Shaping a Minibinder for an SRPBCC Family Protein

An exposed patch of leucine, isoleucine and alanine is awkward to cover when a lysine sits in its midst, because the binder must keep water off the nonpolar side chains while accommodating a positive charge. A short helix and its neighboring loops pose this problem on our target, an SRPBCC family protein from Nitrososphaerota.

Target sequence: MVKMNYSFELSCDKDKFFHVLTDYQNLVEYMPRQLQKIEILEKQDRHTIIESTIFLRSIIKKQFSQRLKIDVESENKILLEILDGVAKGTQSTISIILDDEKTVCNIDTNVKLSLKAAILYPIIKKEYTGFLTKITRKIMVNMNE

Starting binder, with 63 residues in three helices and their loops: DDMTVDEVMDRLLRHQIEKIRSGAASAKRALLANLRRILRDYDDLSPEDRREVRETLAIVEAA

Predicted complex (target, then binder):
């Protein structure tokens, strides 16, 4: 398992930001190139299973579908696990925390890397960081409109 | 339509080597540093895996 961390300061209301993150069907509006479709398969209280279809344009021109287990653990914490597909076993924790009187969104991801993937880790990390930067910027810009 | 993780990684590696041949010097430095780190720090590589990493390193160095 390899750990990747991504953090950014919120420039918007944290409760509204958290609401956007948990409005799964509408997340595609912020990343239409990468996130093509979201379908809710199961929803019970704070536990949701979705199917998402993503497009990995920077690697190959191909769509991938996977089921994600999402657990809204609190009003500031989301746990995500990829249940199948190419990235099966990936686990992310999304936390909104107060750090030095700033509100910070922190995303910690654990991913299994085969040897071939471990060779490419610097590229994978760069693509991961770029993907998250694009999504989070678009969400925050849209919220300040 | 199901590609394995390794098939995806193989395509990504070929893409990076093409970029390096076209002058992506920072990608070359990052990949070389990481390949050398794996050879140095991974204690449990099989002989086959170690050979694969060394062969990949040679390809990237020559690119």
């Amino acid at each position: 398992m390899v750990k990747m961390n991504y953090s950014f300061e919120l420039s918007c209301d944290k409760d509204k930001f958290f609401h956007v993150l948990t409005d799964y069907q509408n997340l595609v509006e912020y990343m239409p190139r990468q996130l093509q479709k979201i379908e809710i398969l199961e929803k019970q209280d704070r536990h949701t299973i979705i199917e998402s279809t993503i497009f990995l344009r920077s690697i190959i021109k191909k769509q991938f579908s996977q089921r994600l287990k999402i657990d809204v653990e609190s009003e500031n914490k989301i746990l995500l696990e990829i249940l199948d597909g190419v990235a099966k076993g990936t686990q992310s924790t999304i936390s909104i925390i107060l750090d030095d009187e700033k509100t910070v969104c922190n995303i910690d991801t654990n991913v299994k890397l085969s040897l071939k993937a471990a060779i490419l880790y610097p590229i994978i990390k760069k693509e991961y960081t770029g993907f998250l930067t694009k999504i989070t910027r678009k969400i925050m810009v849209n919220m300040n409109e | 339509d199901d590609m394995t993780v390794d098939e995806v990684m193989d395509r990504l590696l070929r893409h990076q080597i093409e970029k390096i041949r076209s002058g992506a010097a920072s990608a070359k430095r990052a990949l070389l540093a990481n390949l050398r780190r794996i050879l140095r720090d991974y204690d449990d590589l099989s002989p086959e895996d170690r050979r694969e990493v060394r062969e990949t390193l040679a390809i990237v160095e020559a690119a």

The site centers on the target helix from L115 to I123, with I59, I60 and V86 on nearby loops. All structures and binding outcomes here are computed estimates, and none has been measured. Each step makes replacements in the binder and is compared with the parent sequence, meaning the best design so far.

The first step combines A24D and T56P. Binder A24 lies in a loop with no lasting target contact, and T56, in helix 3, grazes target I119. Predicted binding after these replacements is about unchanged, and the starting design remains the parent. Neither new residue settles against the target, which suggests that both positions are peripheral.

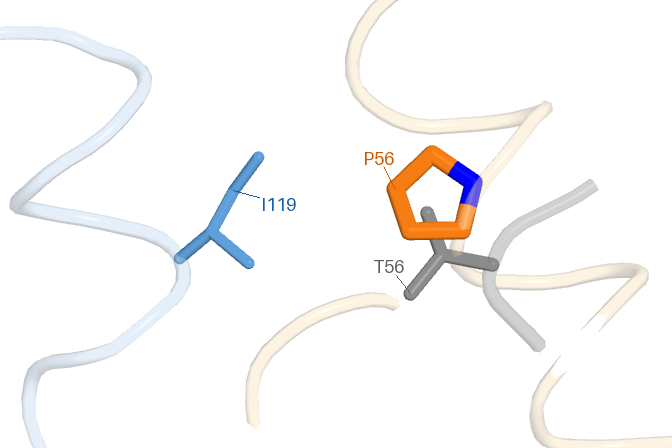
T56P near target I119, with the old side chain in gray, the new one in orange and target residues in blue. Throughout, dashed lines are the polar contacts of just the one model drawn; the text follows the consensus of the predictions, so the two can differ.

Step two makes N34H and E52I. Binder N34, in helix 2, hydrogen-bonds to the backbone of target A118 and I119 and rests against P122, while E52, in helix 3, forms a salt bridge with target K116. Predicted affinity for this variant drops sharply. No reliable bound arrangement emerges. Histidine may be unable to reproduce the amide's bonding geometry, but its effect cannot be separated from that of E52I.

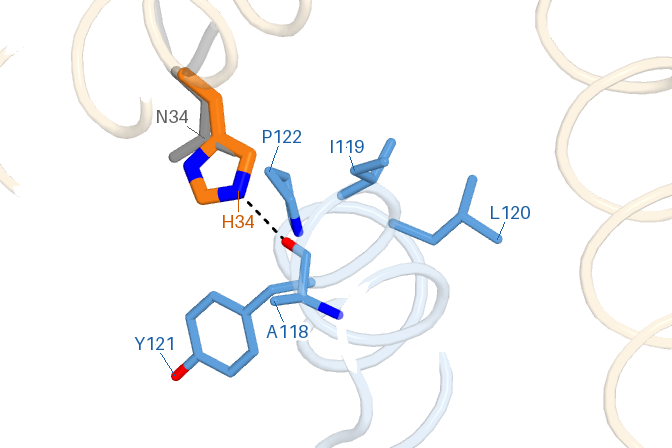
N34H beside target residues A118 through P122.

Step three introduces D6Q and R11Q in helix 1. Binder D6 hydrogen-bonds to target S114 and touches K116, and R11 lies against target I60. The pair weakens predicted affinity. Q11 still meets I60, but Q6 only brushes K116, and binder D10 loses its packing there too. Removing negative charge near the lysine is a plausible cause.

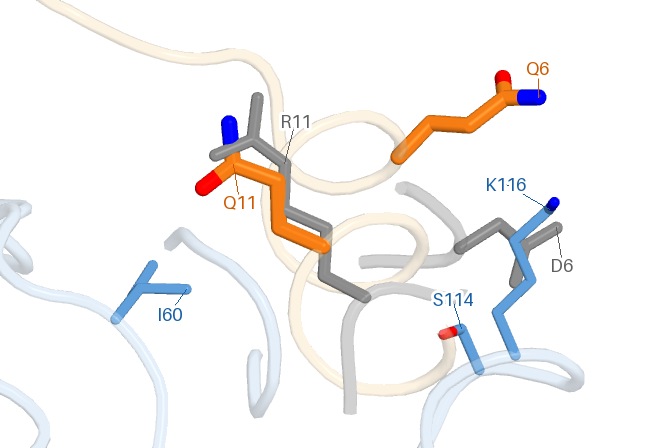
D6Q and R11Q with target I60, S114 and K116.

Step four pairs D10Q with D49W. Binder D10, in helix 1, forms a salt bridge with target K116, and D49, in helix 3, touches target L115. Modelled binding is reduced. The tryptophan spreads over L115, K116 and I119, but binder V53 loses L115 and Q10 hardly reaches K116. The added surface apparently fails to repay those losses.

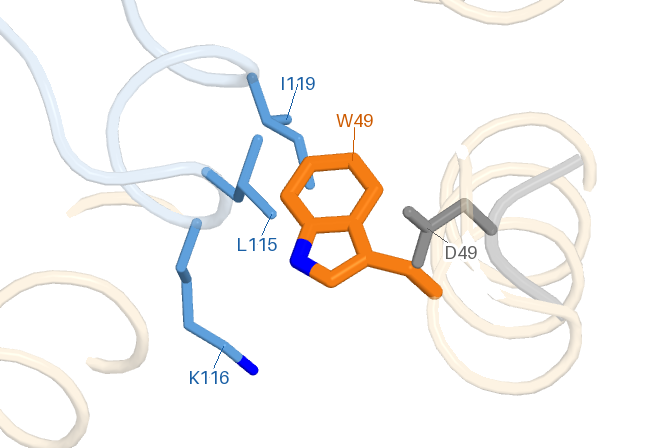
D49W with target L115, K116 and I119.

Step five places M9W and L13W in helix 1. Binder M9 nestles among target K116, A117, L120 and I124, and L13 also meets L120. Predicted affinity falls steeply. W9 keeps only K116 and L120, W13 shifts to I119, and binder D6 and D10 lose contacts. Two bulky indoles a turn apart probably disturb the seating of the helix.

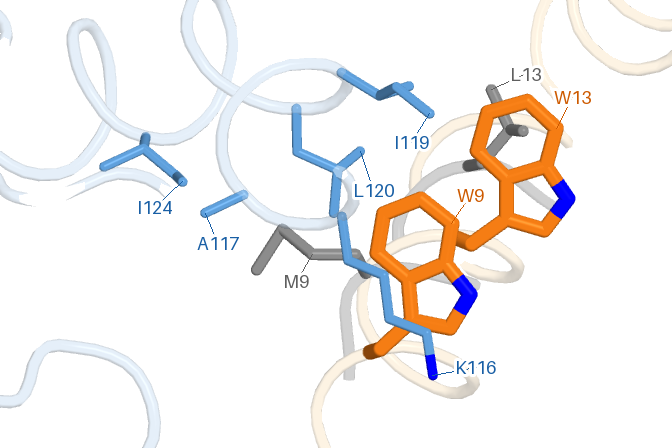
M9W and L13W with target K116, A117, I119, L120 and I124.

Step six tries M3Q and L13F. Binder M3, in the opening loop, touches target I60, while L13 touches target L120. These replacements leave expected affinity much as it is, and neither is kept. F13 retains L120, whereas Q3 lets go of the target and binder D6 and L31 lose contacts. The contacts do not explain why these losses cost so little.

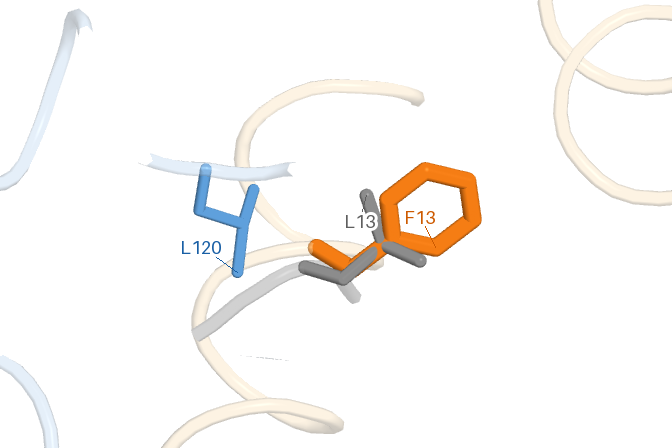
L13F beside target L120.

Step seven makes D10E, lengthening a salt-bridge partner of target K116, and L31K, replacing a helix 2 leucine that rests on target I119. Predicted binding is greatly reduced. The binder has no dependable placement, so new contacts cannot be assigned. A lysine facing nonpolar surface could be costly, as could the acid's altered reach.

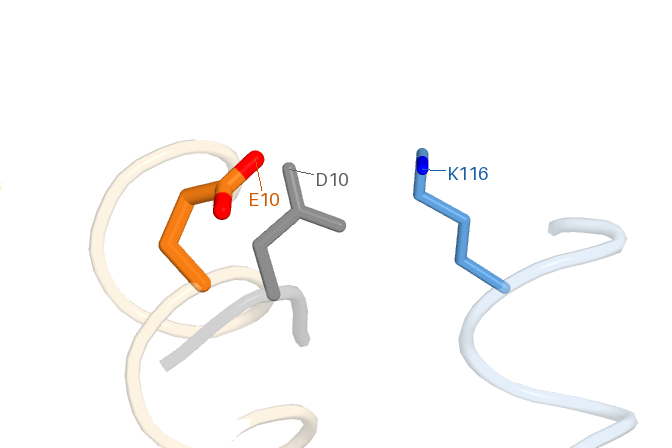
D10E near target K116, overlaid on the parent's pose.

Step eight combines I38V and L45Y. Binder I38, in helix 2, covers target A118 and I119, and loop residue L45 skims target L115. Predicted affinity goes far down. Y45 now leans on L115, but V38 makes only glancing contacts and binder L31 loses I119. The missing methyl group may matter, although the tyrosine could also shift the binder.

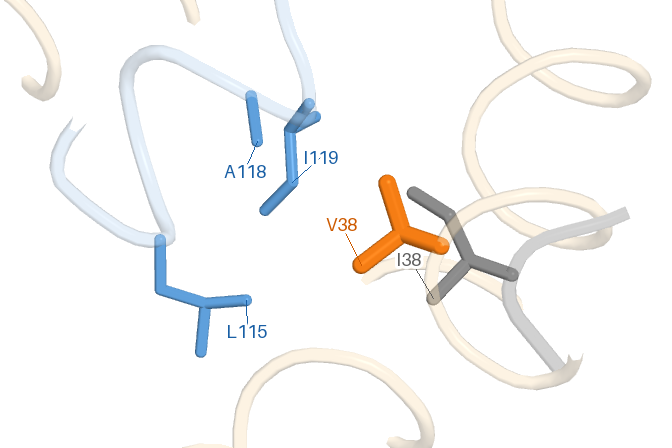
I38V with target L115, A118 and I119.

In step nine, I38A trims the side chain covering target A118 and I119, and E52D shortens the acid paired with target K116. Together they severely weaken computed affinity. No convincing complex is predicted, perhaps because the shorter side chains cannot reach their partners.

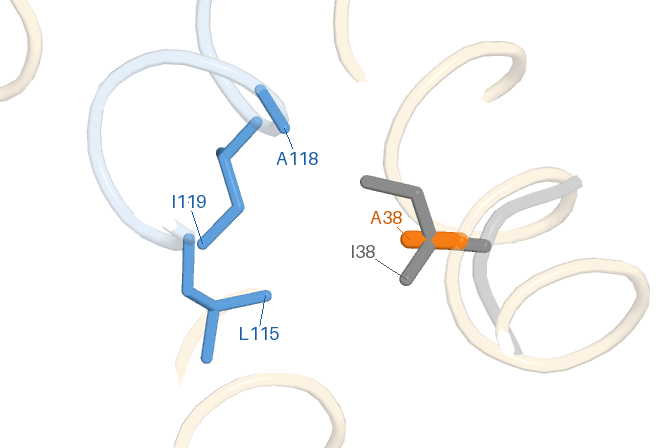
I38A overlaid on the parent's pose, with target L115, A118 and I119.

Step ten makes L31E and I38P, replacing helix 2 residues that both contact target I119. Binding is predicted to be much weaker. The bound orientation is uncertain, but general chemistry offers possible reasons: glutamate is costly to bury, and proline lacks the backbone NH that helps hold a helix together.

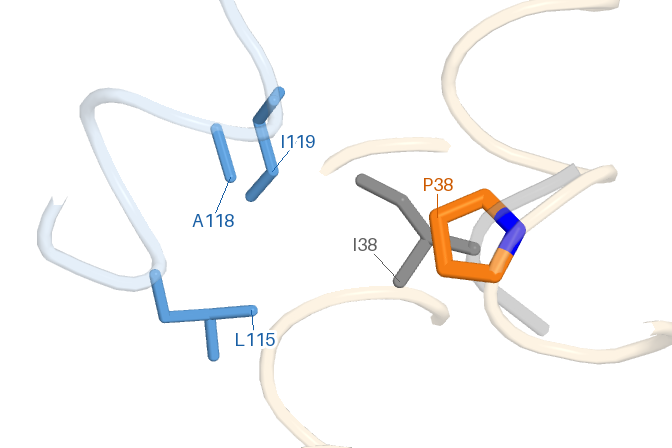
I38P superimposed on the parent's pose, near target L115, A118 and I119.

Step eleven introduces N34Y and V53R. Binder N34 bonds to the target backbone at A118 and I119, and V53, in helix 3, touches target L115. Predicted affinity drops a long way, with no trustworthy pose. Both variants carrying a ring at position 34 fare badly, which is consistent with a need for a compact amide, though each has a second replacement.

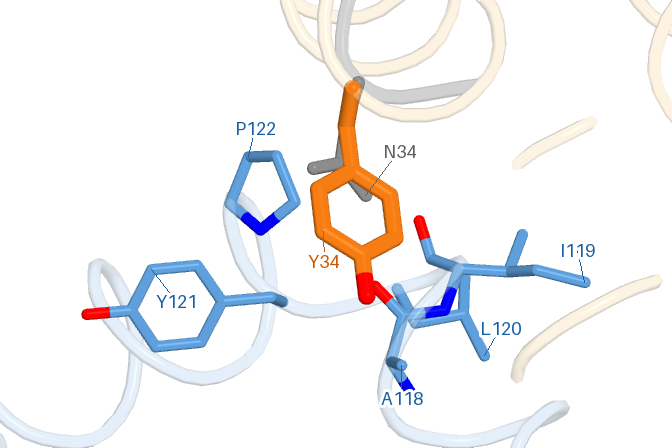
N34Y overlaid on the parent's pose, with target A118 through P122.

Step twelve pairs L12M with L31A. Binder L12, in helix 1, contacts target I59, L120 and I123, while L31 contacts target I119. The pair greatly weakens modelled affinity and leaves the binder's placement unresolved. Methionine resembles leucine in size and character, so the bulk lost at position 31 is the likelier cause.

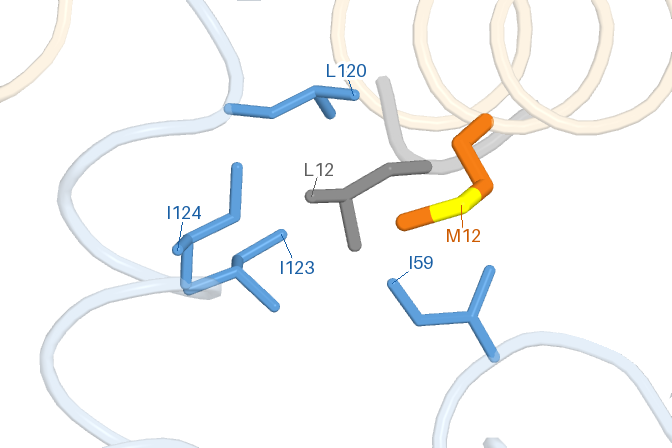
L12M with target I59, L120, I123 and I124.

Step thirteen makes L31N and L35F, replacing leucines on successive turns of helix 2 that both meet target I119. Expected binding is strongly reduced, and no well-defined complex results. Asparagine may offer too little nonpolar surface, or phenylalanine may crowd I119.

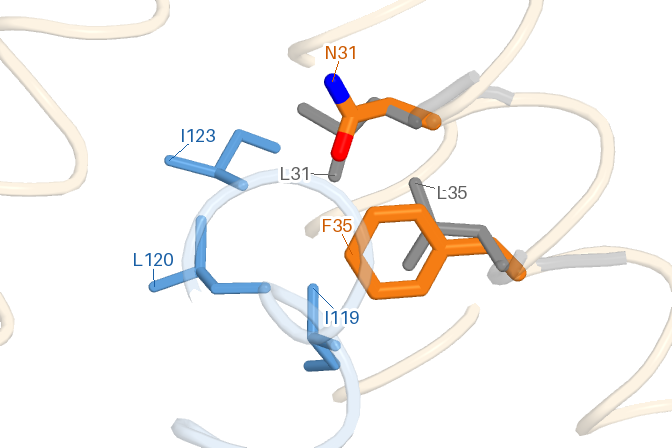
L31N and L35F laid over the parent's pose, with target I119, L120 and I123.

Step fourteen applies L12E and L31F, still to the starting design, where L12 meets target I59, L120 and I123 and L31 meets target I119. Predicted affinity goes up, and this variant becomes the parent sequence. F31 lies across target L120, P122 and I123, while E12 keeps L120. Binder L13 takes up I119, A30 meets P122, and M3 gains a backbone hydrogen bond to target K62, although D6 loses its bond to S114 and R11 its packing on I60. The broad ring plausibly covers this end of the target helix better than leucine does, but the glutamate may contribute as well.

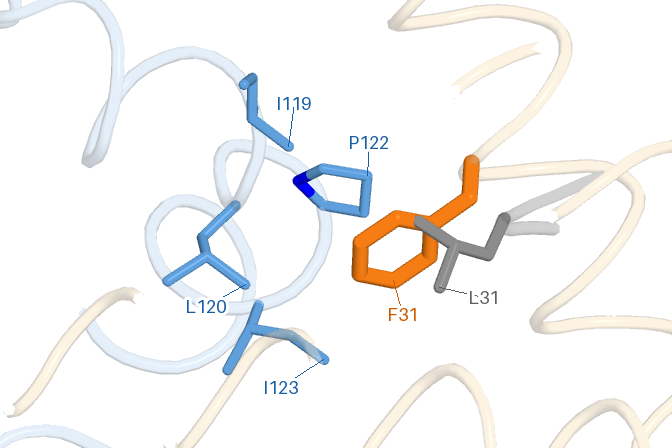
L31F with target I119, L120, P122 and I123.

Step fifteen makes M9F and Y42R. In the new parent, M9 touches target I60, K116, A117 and L120, and loop residue Y42 rests on target A118. The pair improves predicted affinity, and both replacements are carried forward. F9 retains K116, A117 and L120 and trades I60 for V86, while R42 hydrogen-bonds to the backbone of target L113. A phenyl ring may fit where an indole is too large, and arginine is a long donor well suited to a backbone carbonyl. Either could account for the gain.

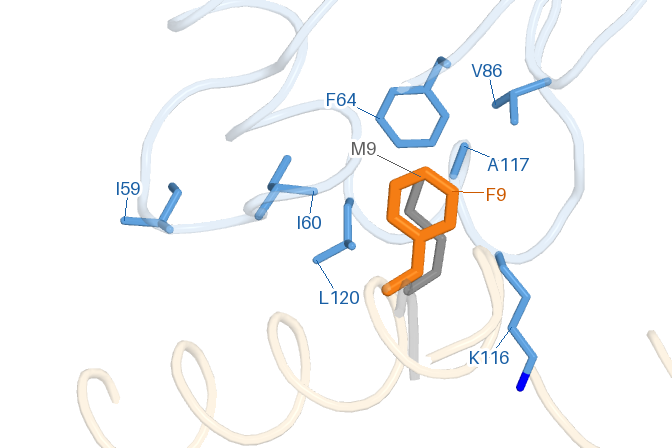
M9F among target I59, I60, F64, V86, K116, A117 and L120.

Step sixteen tries R42V and D49L, replacing the binder's donor to target L113 and its acid beside target L115. Predicted binding is far weaker, with no credible bound arrangement. A valine side chain cannot donate the hydrogen bond, and losing the charge at position 49 may add to the cost.

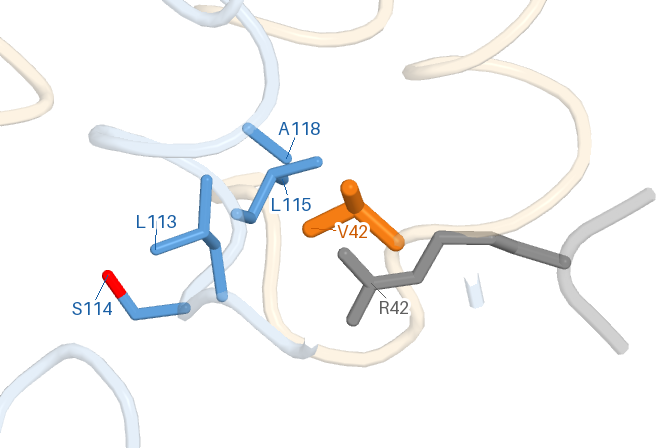
R42V overlaid on the parent's pose, with target L113, S114, L115 and A118.

Step seventeen makes D49E and E52Y in helix 3, where D49 touches target L115 and E52 pairs with target K116. Predicted affinity stays about the same, so the parent is retained. E49 keeps L115, binder L45 closes against it too, and Y52 lies on target I119. The salt bridge from position 52 thus seems dispensable, at least when new packing takes its place.

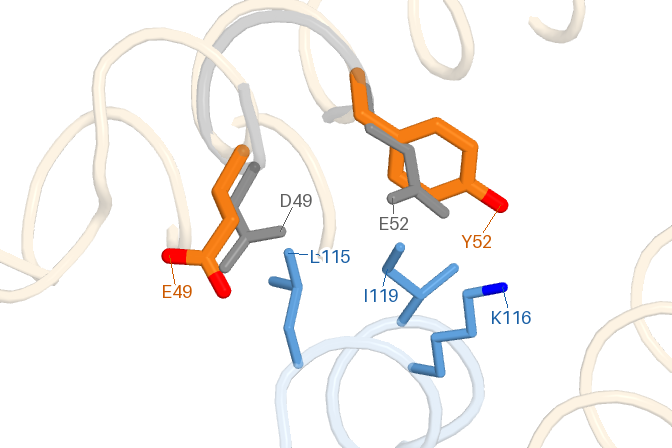
E52Y and D49E with target L115, K116 and I119.

Step eighteen combines F31Y and L45Q. Binder F31 covers target L120, P122 and I123, and L45 lightly brushes target L115. The replacements leave computed affinity essentially as it is and are not adopted. Y31 holds L120 and P122, though both it and binder Q16 lose I123, and Q45 makes no persistent contact. Either aromatic ring appears adequate at position 31.

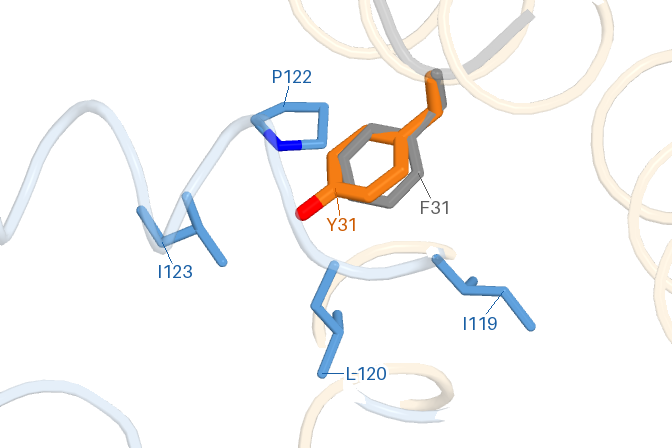
F31Y with target I119, L120, P122 and I123.

Step nineteen introduces D49V and T56M, where binder D49 meets target L115 and T56 grazes target I119. Modelled binding is greatly reduced. V49 still touches L115 and M56 has no stable contact, but binder E52 loses its salt bridge and V53 its hold on L115. Since position 56 tolerates proline in the first step, a shift of helix 3 caused by the valine is a reasonable, unproven explanation.

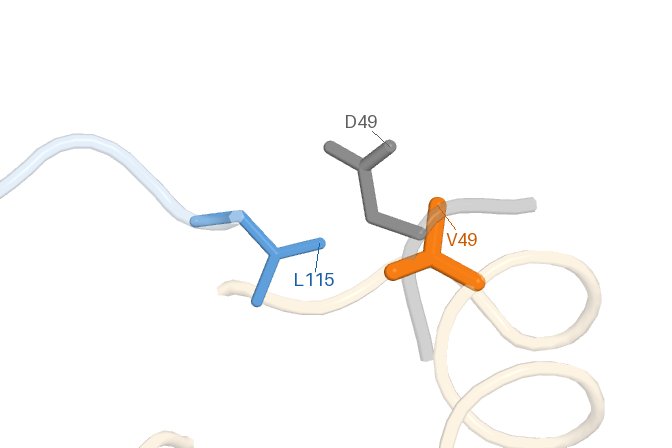
D49V beside target L115.

The best design overall comes from step fifteen. It carries M9F, L12E, L31F and Y42R, has a confidently modelled interface, and is predicted to bind far better than the starting design.

Final sequence: DDMTVDEVFDRELRHQIEKIRSGAASAKRAFLANLRRILRDRDDLSPEDRREVRETLAIVEAA

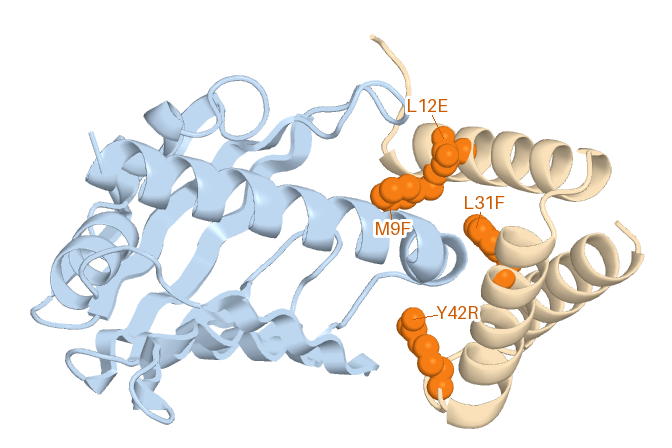
The final complex, with the target in pale blue, the binder in pale orange and the side chains that differ from the start as orange spheres.

For this target, the predictions favor nonpolar cover around the short helix, though paired replacements make each positional preference an inference. Phenylalanine suits binder position 9, against target V86, A117 and L120, and phenylalanine or tyrosine suits position 31, over target L120 and P122. Binder L13, L35 and a full-sized I38 enclose target I119, while position 12 accepts glutamate alongside F31.

Around this core, the predictions favor a compact amide at binder position 34 and arginine at 42, both bonding to the target backbone, with aspartates at 6 and 10 near target K116 and an acid at 49 beside target L115. Position 52 can be glutamate or tyrosine. The variants to avoid, on these predictions, are those with small or nonaromatic polar residues at 31, shorter side chains or proline at 38, rings at 34, tryptophans at both 9 and 13, or nonpolar residues at 49.